Engineer: The target is a putative quinol monooxygenase from Actinomycetes, possibly one domain of it: MSNNTDVVVVATLIPRAGKEAALEEALRAAVRGAHQEHGCRRYALHRTIRGGEGLVVIEHWDSADALAAHGKGEPFTSLAAQFEDLLAEPLRATVLASLPEGDPTLGRL

The starting binder is a nanobody, numbered sequentially along its chain: QVQLVESGGGLVQVGGSLRLSCVVSGSYFFYADIGWYRQAPGKRREMVADINVLGRTNYAGSVKGRFTISRDNAKKTSYLQMNNVKPEDTGVYYCRLNARNDYWGQGTQVTVSS

Modelled complex:
């Protein structure tokens, strides 16, 4: 039985040709901003090595309310305002509920 | 920019069913709660149902048990399944995305006939 309210998001961003560096810069700004938001447990930028493409942000929020607040906050809204210029396709995201198991640290984010 | 486009409205008989769709363009879909509202002529726009980012739903008492809201992240779409419709369900149905600003669709007309 799960007793956690935290939420994880895996967001994938595919840059337009020639916009790779600009997208990375925009995402780095969003990372710095997101870390200042209440309820942010993690907001971490990654580059795909294989098995996919583009840049990936792995997000961890205290609650659905914290995630919704992030969606209204400047870090996300400033980033999203650039998506038409920077992205080859719409943002993809998977919203996940934790299923903790085993070691309390290793078995969850 | 964010756009919401409702569809699926039309004429439906009392007791019948209708499925409304709201397609959301833009990235706010994944980070925002989605709601359905309706407005009958001469009345205020009222909440019908909403669904949060984790899929938890809430319903107005007048539709509970008859309507079901859902969201499909892959299609960036919210659905409102309307079952056992009543004359009082007649109105323009609007999709709402609750982000930094409230974003609303153009509305889709539902008319329940006897």
């Amino acid at each position: 039985m799960s007793n956690n309210t935290d939420v994880v998001v895996v967001a994938t961003l595919i840059p337009r040709a020639g916009k790779e560096a600009a997208l990375e810069e925009a995402l780095r700004a969003a990372v710095r901003g997101a870390h200042q938001e209440h309820g942010c447990r993690r907001y971490a930028l990654h580059r795909t090595i294989r098995g996919g493409e583009g840049l990936v942000v792995i997000e961890h929020w205290d609650s659905a309310d914290a995630l919704a607040a992030h969606g209204k906050g400047e870090p996300f809204t400033s980033l999203a305002a650039q998506f038409e210029d920077l992205l080859a396709e719409p943002l993809r995201a998977t919203v996940l509920a934790s299923l903790p198991e085993g070691d309390p640290t290793l078995g969850r984010l | 920019q964010v756009q919401l486009v409702e569809s699926g409205g039309g004429l439906v008989q009392v007791g019948g069913s209708l499925r409304l769709s709201c397609v959301v363009s833009g990235s706010y879909f994944f980070y925002a709660d989605i709601g359905w509202y309706r407005q009958a002529p001469g009345k205020r726009r009222e909440m019908v149902a909403d669904i949060n980012v984790l899929g938890r739903t809430n319903y107005a008492g007048s539709v509970k048990g008859r309507f079901t809201i859902s969201r499909d992240n892959a299609k960036k779409t919210s659905y409102l399944q309307m079952n056992n419709v009543k004359p009082e369900d007649t109105g323009v149905y609007y999709c709402r995305l609750n982000a930094r600003n409230d974003y609303w669709g153009q509305g889709t007309q539902v008319t329940v006939s006897s």

Where does it sit?

Analyst: On a largely hydrophobic site formed by target helices spanning A64 to F83, strand residues including V7, E59 and A93, and the loop at L91. The binder's CDR1 lies across the nonpolar side chains, CDR2 sits by A64, and CDR3 reaches K72 and T77. All structures and outcomes here are computed, with a model scoring the interface, and none is measured.

Engineer: What does Y28V in CDR1 do?

Analyst: Predicted binding is reduced. The tyrosine rests against the target's F76, T77 and A80, whereas the valine candidate has no reliable pose. A short, branched side chain probably cannot cover that helical surface as the ring does.

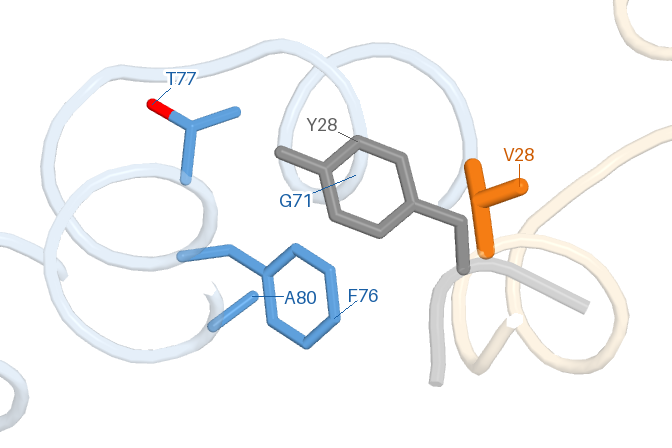
Y28V near target F76, T77 and A80, with the old side chain gray, the new one orange and target residues blue. These views use one predicted model apiece and draw its polar contacts as dashes; some don't hold up in repeat predictions, and the text doesn't count them.

Engineer: And L54T in CDR2?

Analyst: Computed binding goes up sharply, and this candidate becomes the running best. Threonine touches the target's V7 and A64 just as leucine does, so the contacts alone don't explain the gain. A smaller, partly polar side chain may simply fit this spot more comfortably.

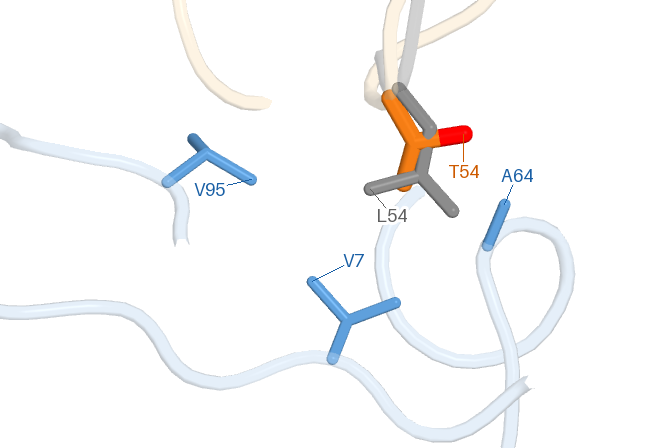
L54T beside target V7, A64 and V95.

Engineer: With T54 kept, what about S27T, Y28L, V53I and R100K?

Analyst: Predicted affinity is much lower. In the running best, binder S27 meets target F83 and L91, V53 meets A64 and L67, and R100 hydrogen-bonds to T77 and the K72 backbone. The candidate cannot be placed with confidence. Losing the Y28 ring again is a plausible cause, but these mutations aren't separated.

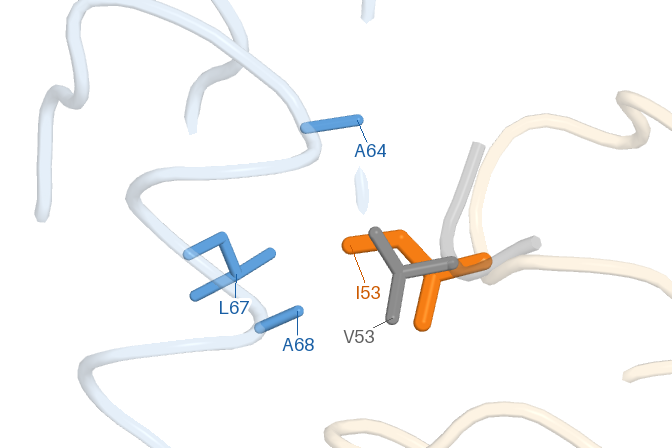
V53I beside target A64, L67 and A68.

Engineer: How do Y28R, Y31R, D33N and N52G fare?

Analyst: They are predicted to be severely damaging, and no dependable pose emerges. Binder Y31 normally hydrogen-bonds to target E59 while nestling against L67, H70, G71 and F76. D33 and N52 only graze A68 and A64. Putting charges where two aromatic rings cover mostly nonpolar surface is the likelier problem.

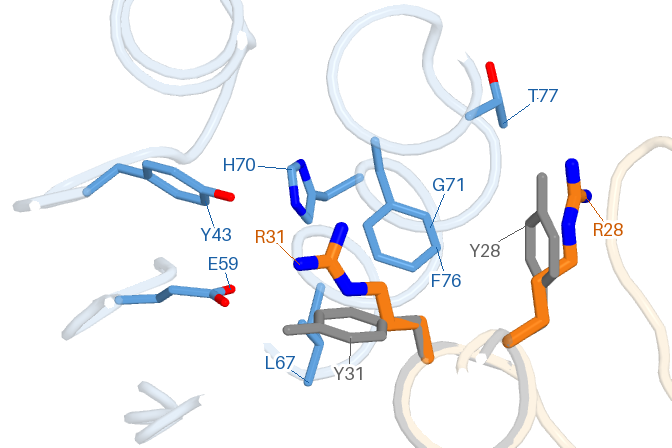
Y31R and Y28R laid onto the earlier design's pose, near target E59, L67, F76 and T77.

Engineer: Suppose the mutations are Y31F, T54L, A99G and R100K.

Analyst: That candidate is far inferior by the score, with its placement uncertain. Phenylalanine keeps the ring but lacks the hydroxyl that bonds to target E59, and T54L undoes the earlier gain. Either could hurt. Binder A99 only brushes K72, though glycine might loosen CDR3.

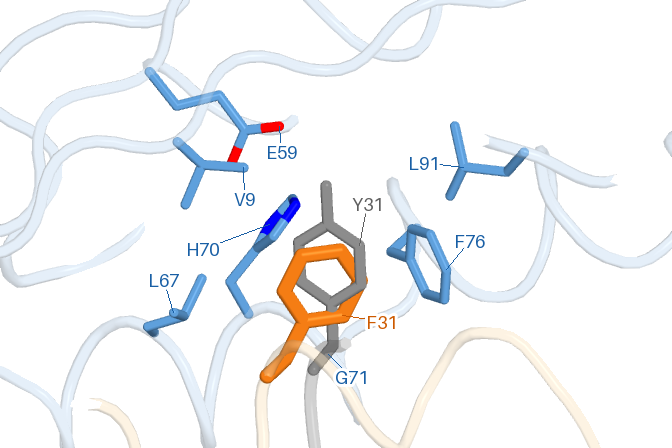
Y31F among target E59, L67, H70 and F76.

Engineer: What happens with F30W, D33F, N52M and T54A?

Analyst: Computed binding drops steeply, and the model finds no convincing arrangement. Binder F30 lies against target A93, and tryptophan may be too bulky there. The candidate also enlarges two marginal residues and trims the threonine facing V7 and A64, so the cause stays open.

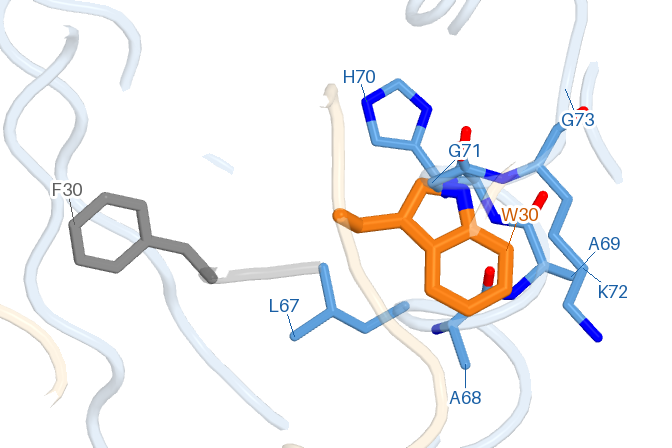
F30W laid onto the earlier design's pose, near target L67, H70, G71 and K72.

Engineer: And Y31G, D33E, N98R and R100N?

Analyst: Predicted binding is greatly reduced, with no trustworthy pose. Glycine removes the whole side chain that reaches target E59 and F76. In CDR3, the arginine bonding to T77 is gone, and a new one replaces N98, which skims the target's K72. Like charges there could repel.

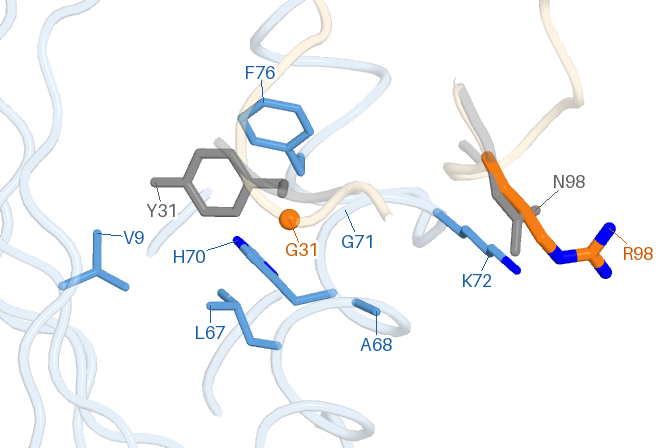
Y31G and N98R laid onto the earlier design's pose, near target L67, H70, K72 and F76.

Engineer: What comes of F30Y, I34V, N98D and R100K?

Analyst: Predicted binding is improved, and all four carry forward in the new running best. Binder Y30 extends its contact from target A93 to L91 and R92, and D98 turns a glancing touch into a salt bridge with K72. K100 still leans on T77 but loses the arginine's hydrogen bonds, while position 34 has no lasting contact before or after. The broader packing and the charge pair are plausible contributors, though neither is isolated.

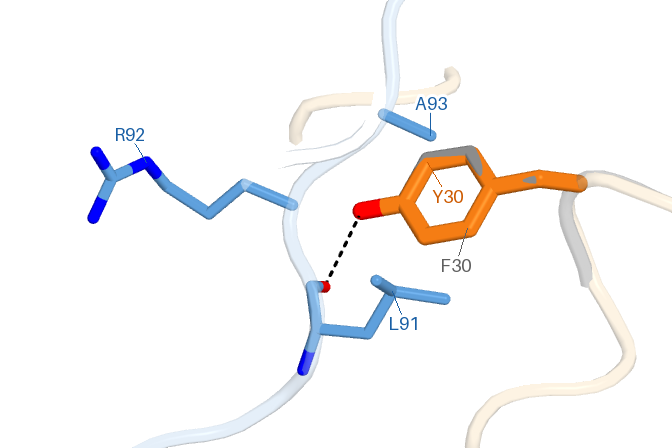
F30Y beside target L91, R92 and A93.

Engineer: From there, what about Y30F, Y31L, N52Y and T54M?

Analyst: Predicted affinity is far lower, and the pose becomes unreliable. Binder position 30 loses its hydroxyl, and leucine at 31 cannot hydrogen-bond to target E59. The larger CDR2 side chains may also crowd A64.

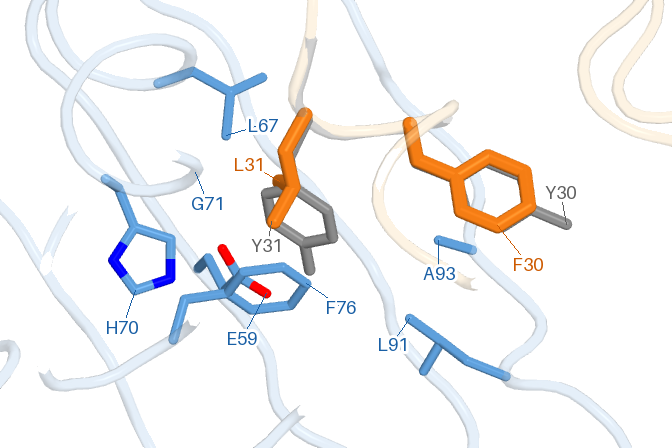
Y31L and Y30F laid onto the earlier design's pose, near target E59, F76, L91 and A93.

Engineer: And Y30L alone?

Analyst: Computed binding goes down. Leucine keeps contact with the target's L91 and A93 but loses R92, and a new contact between binder V53 and target A68 doesn't make up the difference. Tyrosine's longer, flat side chain seems better suited to lying along this strand.

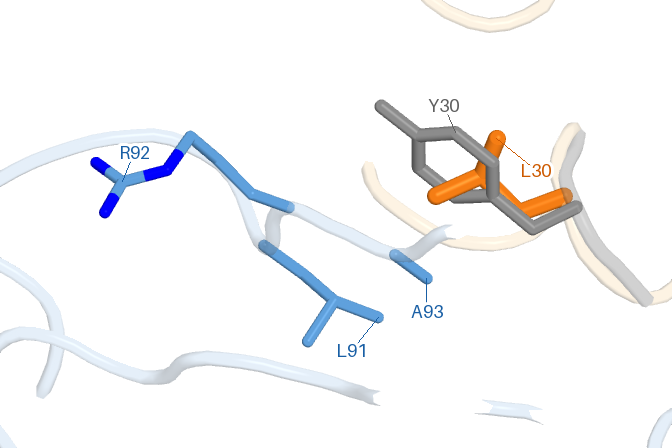
Y30L beside target L91, R92 and A93.

Engineer: How does S27E with Y30R, Y31A and D98N do?

Analyst: The combination is predicted to be highly damaging and yields no credible pose. It removes the rings at binder positions 30 and 31, along with the charge that pairs with target K72. It also puts an acid where serine meets the nonpolar F83 and L91.

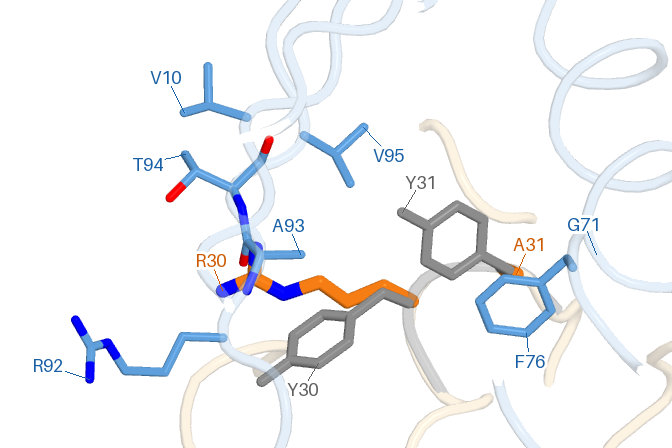
Y31A and Y30R laid onto the earlier design's pose, near target F76, R92 and A93.

Engineer: What about Y30N, Y31F, D33G and D98Y?

Analyst: By the score it is much inferior, and where it sits is unclear. Asparagine offers less surface to target L91 through A93, phenylalanine lacks the hydroxyl for E59, and tyrosine cannot form a salt bridge with K72. The losses may add up.

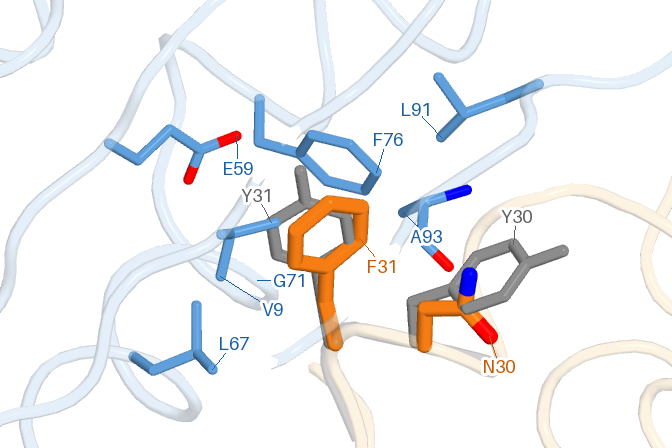
Y31F and Y30N laid onto the earlier design's pose, near target E59, F76, L91 and A93.

Engineer: And S27D, Y30F, V53F and K100Y?

Analyst: Predicted binding is heavily reduced, with no settled pose even though binder Y28 and Y31 remain. Aspartate brings charge toward target F83 and L91, and position 30 loses its hydroxyl. New rings replace the valine against A64 and L67 and the lysine against T77, perhaps with too little room.

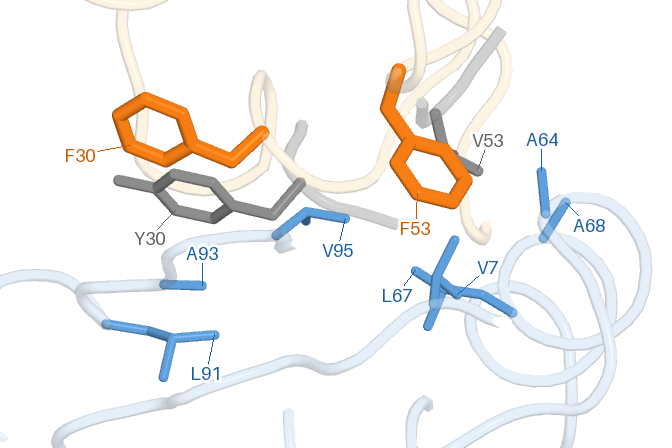
V53F and Y30F near target A64, L67, L91 and A93.

Engineer: What follows from S27N, Y31F, D33N and R56W?

Analyst: Computed binding falls a long way, and the model cannot dock the candidate reliably. Binder D33 and R56 hardly reach target A68 and D65, so suspicion falls more on the lost hydrogen bond to E59, or on asparagine beside F83 and L91.

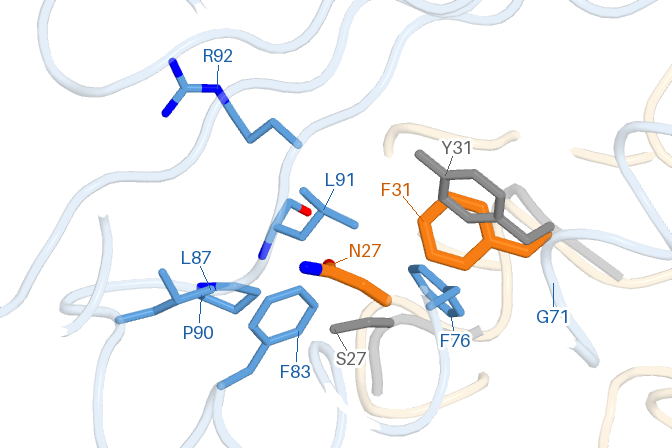
Y31F and S27N laid onto the earlier design's pose, near target F76, F83 and L91.

Engineer: How about Y28E, Y30F, Y31Q and V53L?

Analyst: Predicted affinity is much lower, without a well-defined pose. Glutamate replaces the ring lying on target F76, T77 and A80. Glutamine could in principle hydrogen-bond to E59, but offers no aromatic face to L67 and F76. The milder mutations at binder positions 30 and 53 can't be judged separately.

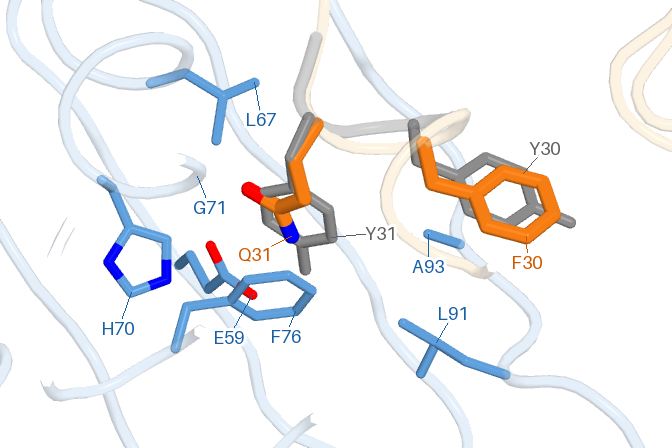
Y31Q and Y30F near target E59, H70, F76, L91 and A93.

Engineer: And N101D in CDR3?

Analyst: Predicted binding is essentially unchanged, so the running best keeps N101. Neither side chain makes a persistent contact with the target, which probably explains why the added charge is tolerated.

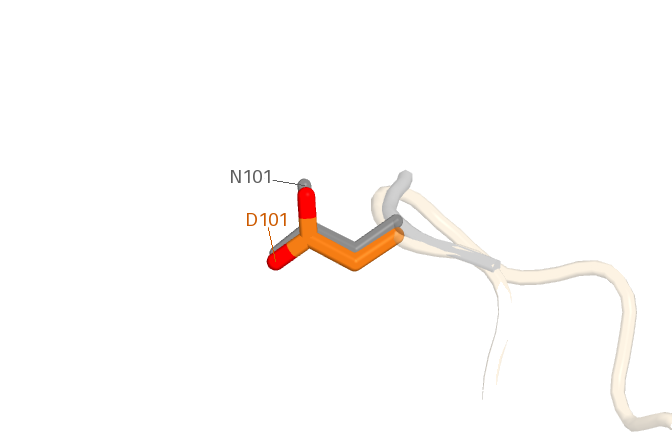
N101D, with no target residue close enough to be drawn.

Engineer: Which design comes out best overall?

Analyst: The one carrying F30Y, I34V, L54T, N98D and R100K: QVQLVESGGGLVQVGGSLRLSCVVSGSYFYYADVGWYRQAPGKRREMVADINVTGRTNYAGSVKGRFTISRDNAKKTSYLQMNNVKPEDTGVYYCRLDAKNDYWGQGTQVTVSS

Its predicted binding is greatly improved over the start, though the modelled interface is only moderately confident.

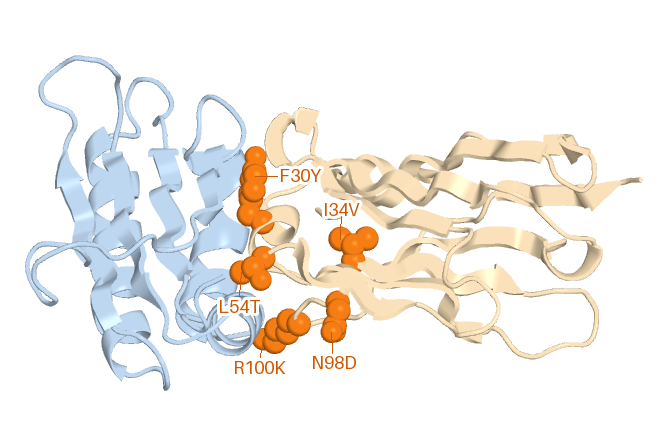
The whole final complex, with the target pale blue, the binder pale orange and side chains that differ from the start as orange spheres.

Engineer: So what does this target want from a binder?

Analyst: The predictions favor tyrosines in CDR1: Y28 on the target's F76, T77 and A80, Y30 along L91 to A93, and Y31 against L67, H70 and F76 with its hydroxyl at E59. Single mutations support Y28 over valine and Y30 over leucine. Every candidate replacing Y31 does much worse, but always with other mutations present.

Around those rings, the favored design has compact side chains: S27 by target F83 and L91, V53 by A64 and L67, and T54 by V7 and A64, where threonine over leucine is the clearest single gain. In CDR3, it pairs an acid at 98 with target K72 and rests K100 on T77, although that evidence comes from a combined candidate.

The predictions argue against shrinking the tyrosines. More tentatively, they disfavor charges facing the nonpolar patches, added bulk in CDR2 and a positive charge at position 98.